The target is a DUF4296 domain-containing protein from Methanocorpusculum, and the sequence used here may be just one domain of it. The site is a patch of helices and adjoining loops that mixes hydrophobic and charged side chains. The binder is an antibody Fv, numbered sequentially along each chain.

Target sequence: MPDYKIYIPEAKAPVLYQFKEQFGKDASGMIVDFIENALRHAGSSETITCSADQIHQTYFGDIESEKAFLYLFETRESAKLAIKNRLDALYQKHPDIYLDVLAQFKEKYPNLAKITGINQ

Starting antibody: VH: EVQLVESGGGLVQPGGSLRLSCAASGFTFSSRAIHWVRQAPGKGLEWVAYIFPNTGRTYYADSVKGRFTISADTSKNTAYLQMNSLRAEDTAVYYCARLVIPGLDEEGDYWGQGTLVTVSS VL: DIQMTQSPSSLSASVGDRVTITCRASQSISDNLAWYQQKPGKAPKLLIYSASTLQSGVPSRFSGSRSGTDFTLTISSLQPEDFATYYCQQHYNGLYTFGQGTKVEIK

The predicted pose of the binder on its target:
Amino acid sequence: MPDYKIYIPEAKAPVLYQFKEQFGKDASGMIVDFIENALRHAGSSETITCSADQIHQTYFGDIESEKAFLYLFETRESAKLAIKNRLDALYQKHPDIYLDVLAQFKEKYPNLAKITGINQ
Amino acid sequence: EVQLVESGGGLVQPGGSLRLSCAASGFTFSSRAIHWVRQAPGKGLEWVAYIFPNTGRTYYADSVKGRFTISADTSKNTAYLQMNSLRAEDTAVYYCARLVIPGLDEEGDYWGQGTLVTVSS
Amino acid sequence: DIQMTQSPSSLSASVGDRVTITCRASQSISDNLAWYQQKPGKAPKLLIYSASTLQSGVPSRFSGSRSGTDFTLTISSLQPEDFATYYCQQHYNGLYTFGQGTKVEIK
């Protein structure tokens, strides 16, 4: 059975004691699971469990059709800005899957992609 | 004007360590991924790692996982590549780069001039 | 990991020739592929991103296309300044990979 030791600041020690008290023999296995999950996500393309499909739905799922979306705006320029603002929010939150979500957007909404200059 | 400047390259023995710096200017450093890409003499390009400074998220090529650590100091607009347990095959010119973000960028890529790391006995 | 197969490794061509360079991904990467040009002693220069989008300032003789997992860089009429090494570069799930490169030499 491998062991390892980490430094726990004195101010944080009560958290560890409460965890061990609550989970008993399972505590060590749960700590290893947390560490394994953290290591799996370090250097990975995703730090959360959301898929590219779920993230696409979050940022673009309200778009019923390209025509309906475009009717919300007076000009092509304002529609372009609205899409660009969503893409910026997507990149800032999910830079690792941005390109994957963008690819789905271009496939589903080719005319909006053209208007925003993404396919140019 | 966007600029990236690498520094910290040099000669090091196998098993040694070296820390590279990528000083950035002319853009909002925290909001863009910074990449390290290397090229061994006479060989092709190899992507090494990137960091997104805003969140501290990091990604590594398999060839360097566990040996290299990428980090950023947003107060200095600088990314770092800490290279440990260096091997002869790590000998390369190391570039830092800010790659284009399709749909958001109209400016394209920015690359530094490169810094040479030589791992030799 | 996605494997990229770039071909040919090198080619010799004359000014005015049509040059074609190919990259194949081992699985679907959508259009997440870029083409780079590199001259000796210089950093790589972006030519094309998103498989077919020409970067601003790049001459129109360069073009990119995609058919499934096969990607092609074409130089319609080779110029003296185009003698260089060309790389494809892909992205998938936050990871990046370069092809092996294609050296274009004067015949």
């Amino acid at each position: 059975m491998p062991d390892y030791k980490i430094y726990i600041p004195e101010a944080k020690a009560p958290v560890l004691y409460q965890f061990k008290e609550q989970f008993g023999k399972d505590a060590s296995g749960m700590i290893v699971d947390f560490i394994e999950n953290a290591l799996r996500h370090a250097g990975s393309s995703e730090t959360i469990t959301c898929s590219a499909d779920q993230i696409h739905q979050t940022y673009f799922g309200d778009i019923e059709s390209e025509k309906a979306f475009l009717y919300l705006f007076e000009t092509r320029e304002s529609a372009k800005l609205a899409i660009k603002n969503r893409l910026d929010a997507l990149y800032q939150k999910h830079p690792d899957i941005y390109l994957d979500v963008l690819a789905q957007f271009k496939e589903k909404y080719p005319n909006l992609a053209k208007i925003t200059g993404i396919n140019q | 004007e966007v600029q990236l400047v690498e520094s910290g390259g040099g000669l090091v023995q196998p098993g040694g360590s070296l820390r590279l710096s990528c000083a950035a200017s002319g853009f909002t450093f925290s909001s863009r991924a910074i990449h390290w890409v290397r090229q061994a003499p006479g060989k092709g390009l190899e992507w090494v790692a990137y960091i997104f400074p805003n969140t501290g998220r990091t990604y590594y090529a398999d060839s360097v996982k566990g040996r290299f650590t990428i980090s950023a100091d947003t107060s200095k607009n600088t990314a770092y590549l800490q290279m440990n347990s260096l091997r002869a095959e790590d000998t390369a010119v190391y570039y830092c780069a800010r790659l284009v973000i399709p749909g958001l960028d109209e400016e394209g890529d920015y690359w530094g001039q490169g810094t040479l790391v030589t791992v030799s006995s | 990991d996605i494997q990229m197969t770039q071909s040919p490794s090198s080619l010799s061509a004359s000014v005015g020739d049509r040059v074609t360079i190919t990259c194949r991904a081992s699985q679907s990467i959508s259009d997440n592929l870029a083409w780079y040009q590199q001259k000796p002693g210089k950093a790589p220069k972006l030519l094309i991103y998103s498989a077919s989008t020409l970067q601003s300032g790049v001459p129109s003789r360069f073009s990119g296309s995609r058919s499934g997992t096969d990607f092609t860089l074409t130089i319609s009429s080779l110029q003296p300044e185009d003698f260089a090494t060309y790389y494809c570069q892909q992205h998938y799930n936050g990871l990046y990979t370069f092809g092996q490169g294609t050296k274009v030499e004067i015949k």

All structures and binding outcomes here are predictions, with no experimental measurements behind them. Each variant was compared with the parent sequence, meaning the best design up to that point.

The first variant combined heavy-chain Ile101Asp with light-chain His91Ala. The isoleucine had packed against target Tyr91 and Tyr98, while the histidine hydrogen-bonded to the target's Asp96 backbone and touched its Leu99. Predicted binding was sharply reduced, and the complex could not be placed reliably. Putting a charge against aromatic rings and removing the histidine's contacts could both have been costly.

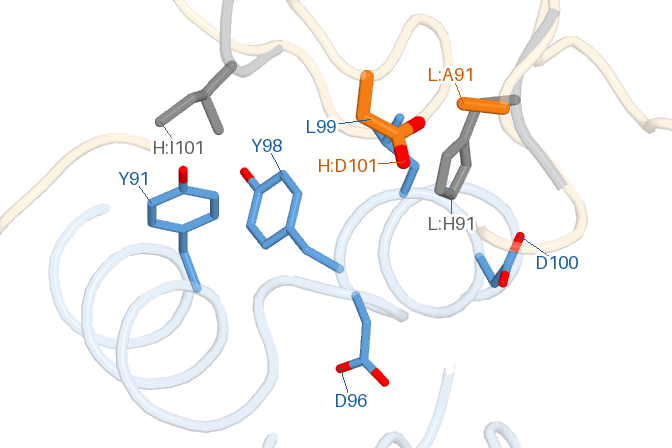
Heavy-chain Ile101Asp and light-chain His91Ala overlaid on the parent's pose near target Tyr91, Asp96, Tyr98 and Leu99, with old side chains gray, new ones orange and target residues blue. Each close-up shows one of several predicted models, with close polar atoms joined by dashes; some don't hold up in repeat predictions, and the text doesn't count them.

Next came heavy-chain Ala33Ile and Leu104Trp. The alanine made a backbone hydrogen bond to target Tyr91, and the leucine nestled among target Leu87, Asp88, Tyr91 and Tyr98. This variant scored below the parent. The isoleucine kept the bond and added packing on target Tyr91 and Pro95, but the tryptophan lost Tyr98, perhaps because its broad ring fitted poorly.

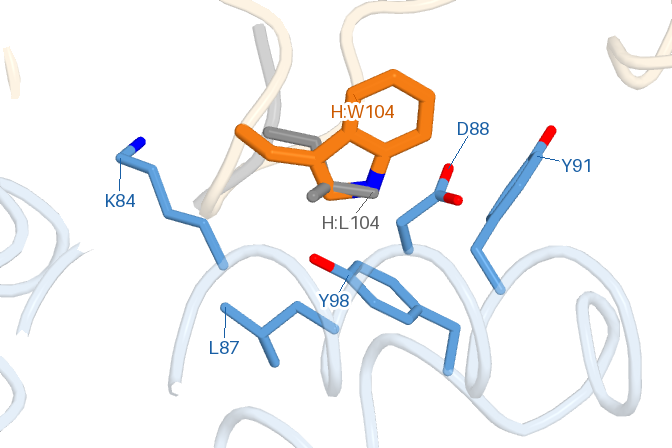
Heavy-chain Leu104Trp beside target Leu87, Asp88, Tyr91 and Tyr98.

Heavy-chain Arg57Met was paired with light-chain Leu95Asn. The arginine formed a salt bridge with target Asp96 and hydrogen bonds to target Thr47 and the Lys93 backbone; the leucine had no stable contact. Predicted binding was reduced. Methionine only packed on target Pro95 and Asp96, and the asparagine made no lasting contact. Light-chain Tyr92 picked up target Asp100, but light-chain His91 lost its hydrogen bond. The missing polar interactions were the likely cost.

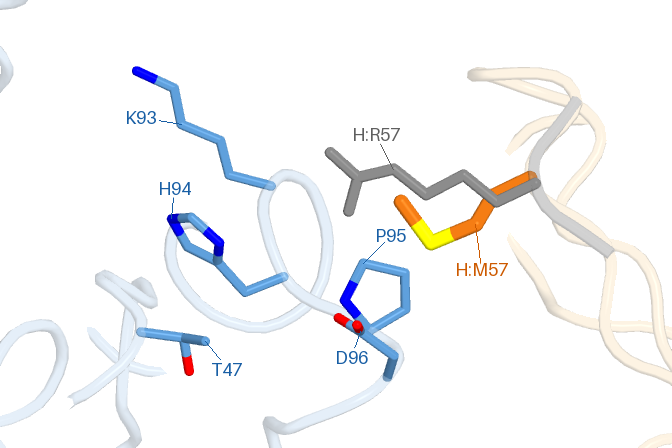
Heavy-chain Arg57Met near target Thr47, Lys93, Pro95 and Asp96.

Heavy-chain Phe52Met and light-chain His91Trp replaced the ring lying on target Tyr91, Gln92 and Pro95 and the histidine bonded to the target's Asp96 backbone. Predicted binding was essentially unchanged, and the parent stayed. Methionine kept the same partners, while tryptophan spread over target Asp96, Ile97, Leu99 and Asp100. The pose shifted, and hydrogen bonds from light-chain positions 91 and 93 and heavy-chain Tyr59 disappeared, possibly cancelling the added packing.

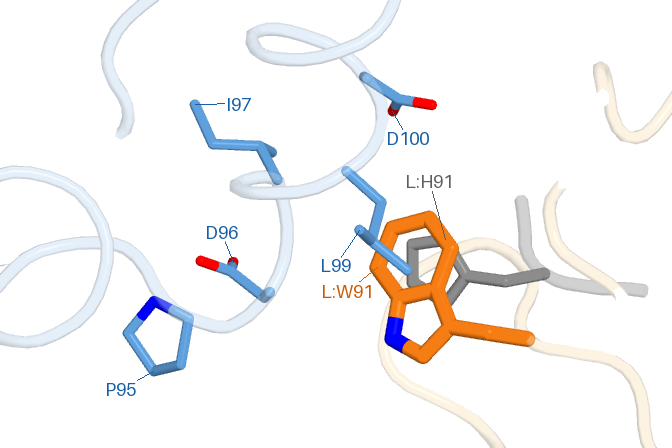
Light-chain His91Trp beside target Asp96, Ile97, Leu99 and Asp100.

Heavy-chain Thr58Asn and Gly103Tyr changed two residues with only glancing contacts, the threonine with target Ala42 and the glycine with target Lys84, Leu87, Tyr98 and Ile118. The pair scored below the parent. The asparagine found no regular partner, while the tyrosine bonded to the target's Lys80 backbone and packed on its Lys84, Leu87 and Thr116 through Ile118. These contacts did not explain the drop.

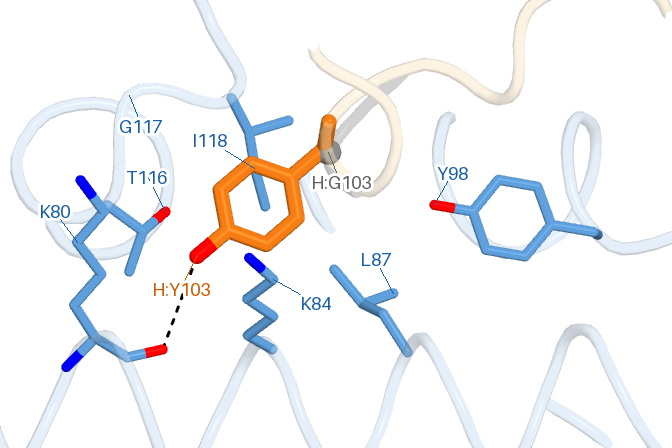
Heavy-chain Gly103Tyr among target Lys80, Lys84, Leu87, Thr116 and Ile118.

Heavy-chain Gly103Tyr was also tried with light-chain Thr53Glu, whose threonine had rested on target Gln120. Predicted binding was improved, and this variant became the parent sequence. The pose shifted, and the tyrosine now lay against target Leu87, Leu102, Lys106, Ala113, Thr116 and Gly117, hydrogen-bonding to the Ala113 backbone. The glutamate held no steady contact, but light-chain Ser50 gained a bond to target Lys106. The tyrosine's value apparently depended on its partner mutation and the pose.

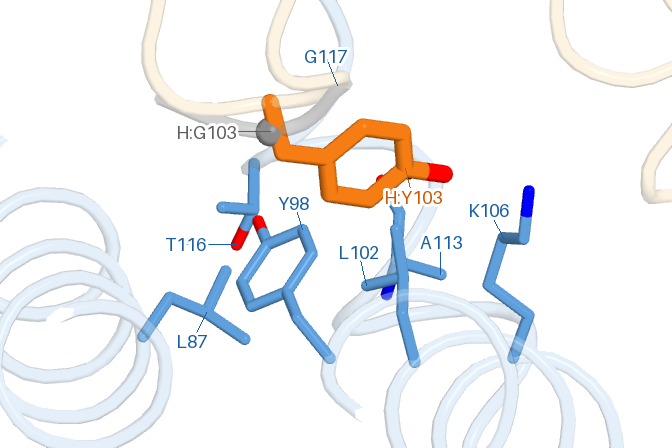
Heavy-chain Gly103Tyr among target Leu87, Leu102, Lys106, Ala113, Thr116 and Gly117.

Heavy-chain Tyr50Pro and Arg57Thr both concerned target Asp96, which the tyrosine brushed and the arginine held in a salt bridge. The variant scored far below its parent and yielded no dependable pose. Threonine cannot supply the positive charge, and proline may have distorted the strand leading into CDR-H2.

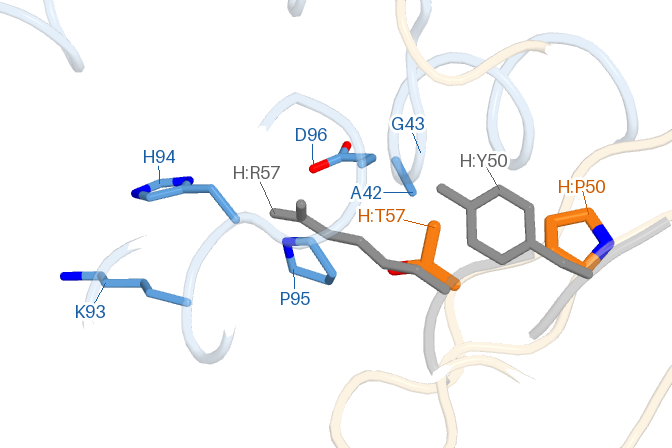
Heavy-chain Tyr50Pro and Arg57Thr overlaid on the parent's pose near target Lys93, Pro95 and Asp96.

Heavy-chain Ser31Leu came with light-chain Asn93Tyr. The serine made a backbone hydrogen bond to target Gln92, and in this parent the asparagine bonded to target Thr49. Predicted binding was greatly reduced. Both bonds vanished, as did that of light-chain Ser50. Leucine packed on target Gln92, while tyrosine lay against target Ala52, Ile97 and Asp100, making a backbone bond to the last. The extra bulk seemed a poor trade for the lost polar contacts.

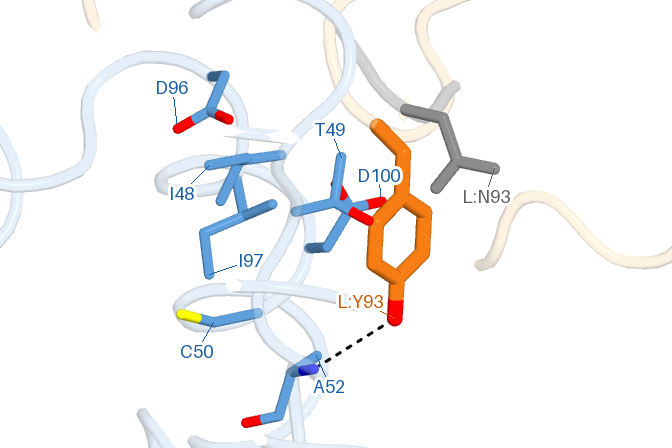
Light-chain Asn93Tyr near target Thr49, Ala52, Ile97 and Asp100.

Another variant carried heavy-chain Ser31Arg and Tyr50Phe, again changing the serine bonded to target Gln92 and the tyrosine grazing target Asp96. It scored above the parent and replaced it. Arginine kept the backbone bond, packed on target Gln92 and formed a salt bridge with target Asp88, while phenylalanine settled against target Asp96. Light-chain Asn32 gained a bond to the target's Leu99 backbone, although light-chain Ser50 lost its own. The new charge pair was a plausible contributor, but neither mutation was tested alone.

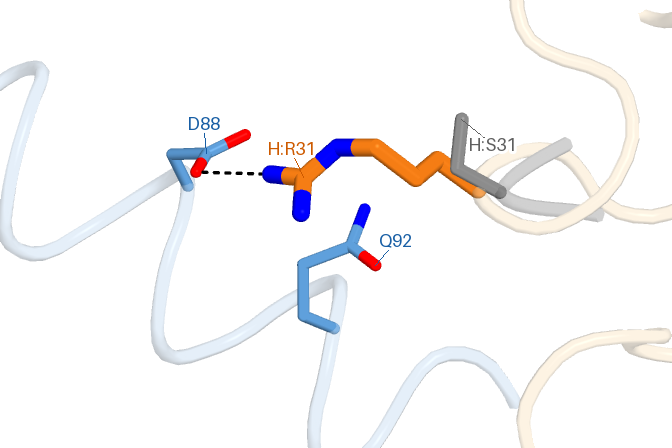
Heavy-chain Ser31Arg beside target Asp88 and Gln92.

Heavy-chain Tyr59His and Tyr103Ala exchanged two tyrosines, one bonded to and packed on target Asp96, the other covering the patch around target Leu102 and Ala113. Predicted binding was about unchanged, so the parent was retained. Histidine preserved both interactions, heavy-chain Arg57 added packing on target Asp96, and alanine touched only target Leu102 and Ile118. Either the large ring was dispensable or the histidine made up for its loss.

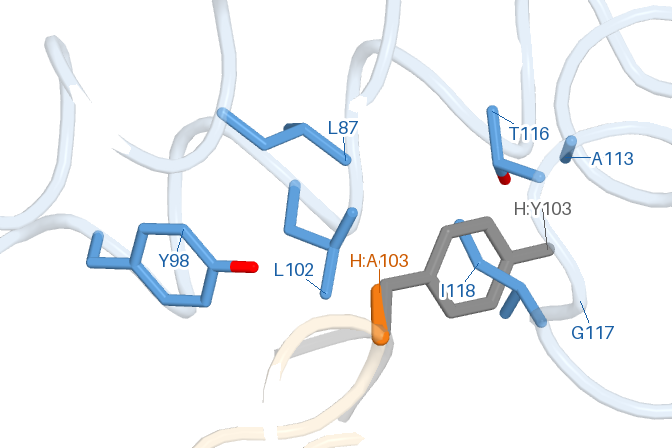
Heavy-chain Tyr103Ala near target Leu87, Leu102, Ala113 and Ile118.

Heavy-chain Thr55Phe, at a residue that just reached target Gln92, was combined with heavy-chain Tyr103Asn over that same patch. This variant scored well below the parent. Phenylalanine found no stable partner, and light-chain Asn32 lost its hydrogen bond. The new asparagine touched target Leu102 and Ile118 and bonded to the latter's backbone. A polar amide may have suited these hydrophobic neighbours poorly, though the exposed phenylalanine could also have mattered.

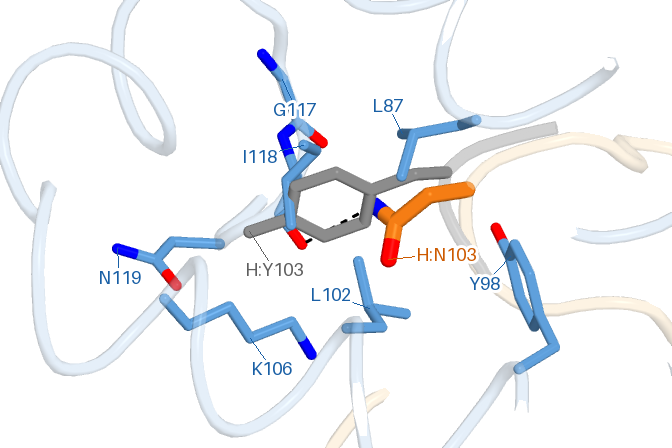
Heavy-chain Tyr103Asn near target Leu87, Leu102, Gly117 and Ile118.

Heavy-chain Tyr103Ser replaced the same ring, this time alongside heavy-chain Glu106Gln, at a position skimming target Gln120. Predicted binding was reduced. Serine touched target Leu102 and Ile118 and made a backbone bond to target Lys84, while the glutamine's contact stayed marginal. Since alanine had been tolerated, polarity or the accompanying mutation seemed a likelier cause than small size alone.

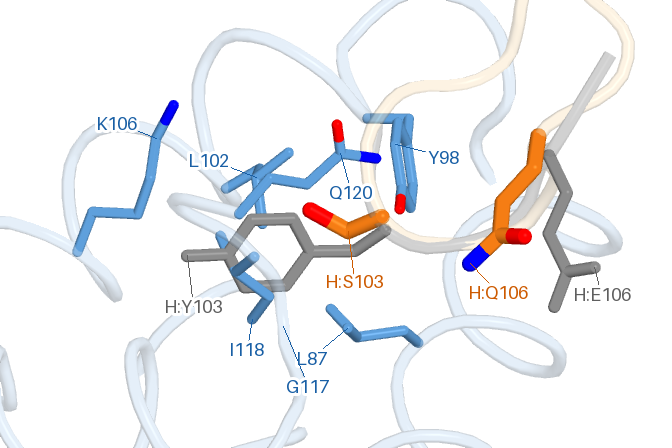
Heavy-chain Tyr103Ser and Glu106Gln near target Leu102, Ile118 and Gln120.

Heavy-chain Ile101Ala and light-chain Gly94Ala altered the isoleucine against target Tyr91 and Tyr98 and a glycine joined backbone to backbone with target Asp96. Predicted binding was heavily reduced, with no trustworthy pose. Alanine probably left a gap beside the tyrosines, and even a methyl group in place of glycine could have disturbed the close backbone approach.

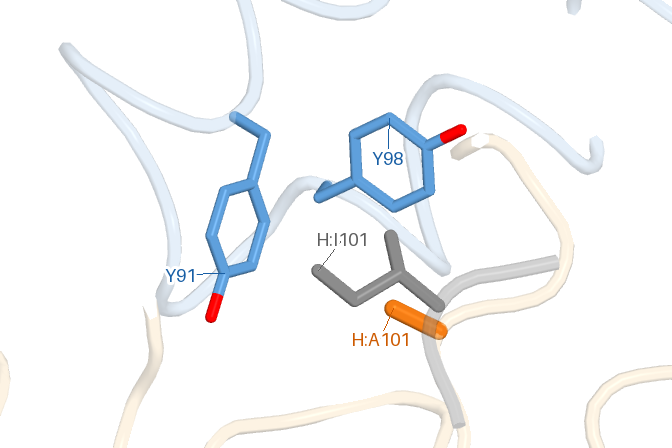
Heavy-chain Ile101Ala overlaid on the parent's pose beside target Tyr91 and Tyr98.

Heavy-chain Thr58Ile was tried with heavy-chain Tyr59His. The threonine had no consistent contact in this parent, and the tyrosine bonded to and packed on target Asp96. Predicted binding was improved, and both mutations were carried forward. Histidine kept those interactions and heavy-chain Arg57 again added packing on the aspartate, while isoleucine made no steady contact. A snugger fit around target Asp96 may have helped, but the contacts changed too little to settle it.

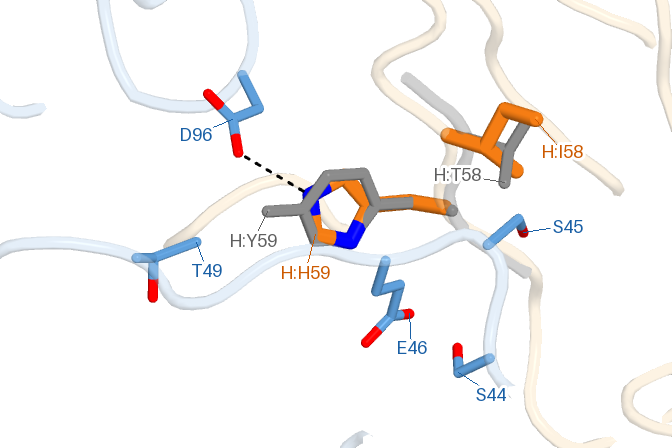
Heavy-chain Thr58Ile and Tyr59His near target Ser45, Glu46, Thr49 and Asp96.

Heavy-chain Phe52Arg and Leu104Phe changed two residues that shared target Tyr91, the phenylalanine also covering target Gln92 and Pro95 and the leucine reaching target Leu87, Asp88 and Tyr98. The variant scored far below the parent, and its pose was uncertain. Arginine may have brought charge into a hydrophobic contact, and the rigid ring may have crowded the leucine's space.

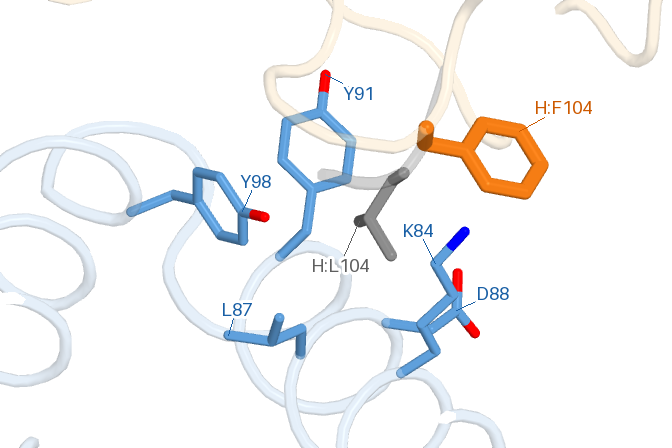
Heavy-chain Leu104Phe overlaid on the parent's pose near target Leu87, Asp88, Tyr91 and Tyr98.

The same two contacts with target Tyr91 were probed by heavy-chain Phe52Leu and Leu104Met. Predicted binding was reduced. The new leucine kept target Gln92 and Pro95, and methionine touched target Lys84, Leu87, Asp88 and Tyr98, but neither packed on Tyr91. That loss probably outweighed new hydrogen bonds from heavy-chain Asn54 to target Gln92 and from the heavy-chain Tyr103 backbone to target Lys84.

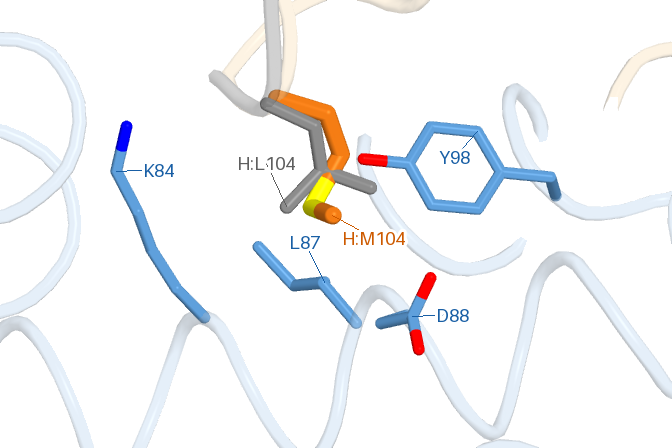
Heavy-chain Leu104Met near target Lys84, Leu87, Asp88 and Tyr98, with the parent overlaid on the variant's pose.

The best design overall carried heavy-chain Ser31Arg, Tyr50Phe, Thr58Ile, Tyr59His and Gly103Tyr, plus light-chain Thr53Glu. Its predicted binding was far above that of the starting antibody, and its interface was modelled with confidence.

Final antibody: VH: EVQLVESGGGLVQPGGSLRLSCAASGFTFSRRAIHWVRQAPGKGLEWVAFIFPNTGRIHYADSVKGRFTISADTSKNTAYLQMNSLRAEDTAVYYCARLVIPYLDEEGDYWGQGTLVTVSS VL: DIQMTQSPSSLSASVGDRVTITCRASQSISDNLAWYQQKPGKAPKLLIYSASELQSGVPSRFSGSRSGTDFTLTISSLQPEDFATYYCQQHYNGLYTFGQGTKVEIK

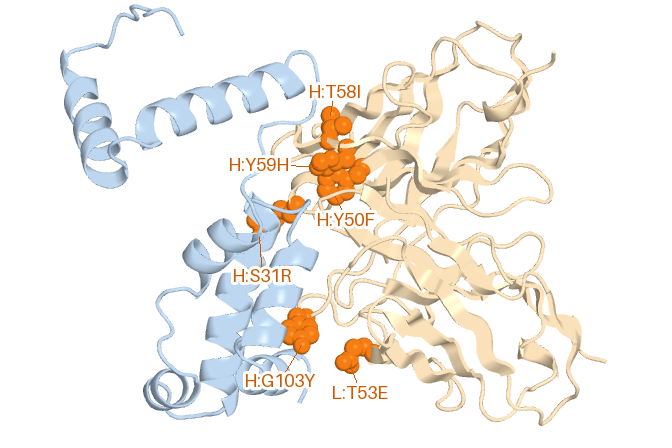
The final complex, with the target pale blue, the antibody pale orange and side chains that differ from the start as orange spheres.

Because mutations came in pairs, the lessons for single positions are inferences. The predictions favored hydrophobic cover for target Tyr91 and Tyr98, supplied by heavy-chain Ile101 and Leu104, with Phe52 spanning target Tyr91 and Pro95. Methionine was tolerated at heavy-chain 52, but every variant changing heavy-chain 101 or 104 scored below its parent. At heavy-chain 103, tyrosine or alanine could face target Leu102, depending on context.

Around this core, the predictions favored matched charges and hydrogen bonds. Target Asp96 was the hub, held by heavy-chain Arg57, Phe50 and His59 and, through its backbone, by light-chain His91 and Gly94. Heavy-chain Arg31 paired with target Asp88, and light-chain Asp31 with target Lys106. The predictions argued against putting charge or aromatic bulk into the aliphatic core positions, small polar residues at heavy-chain 103, removing heavy-chain Arg57, and giving up hydrogen bonds merely to add packing.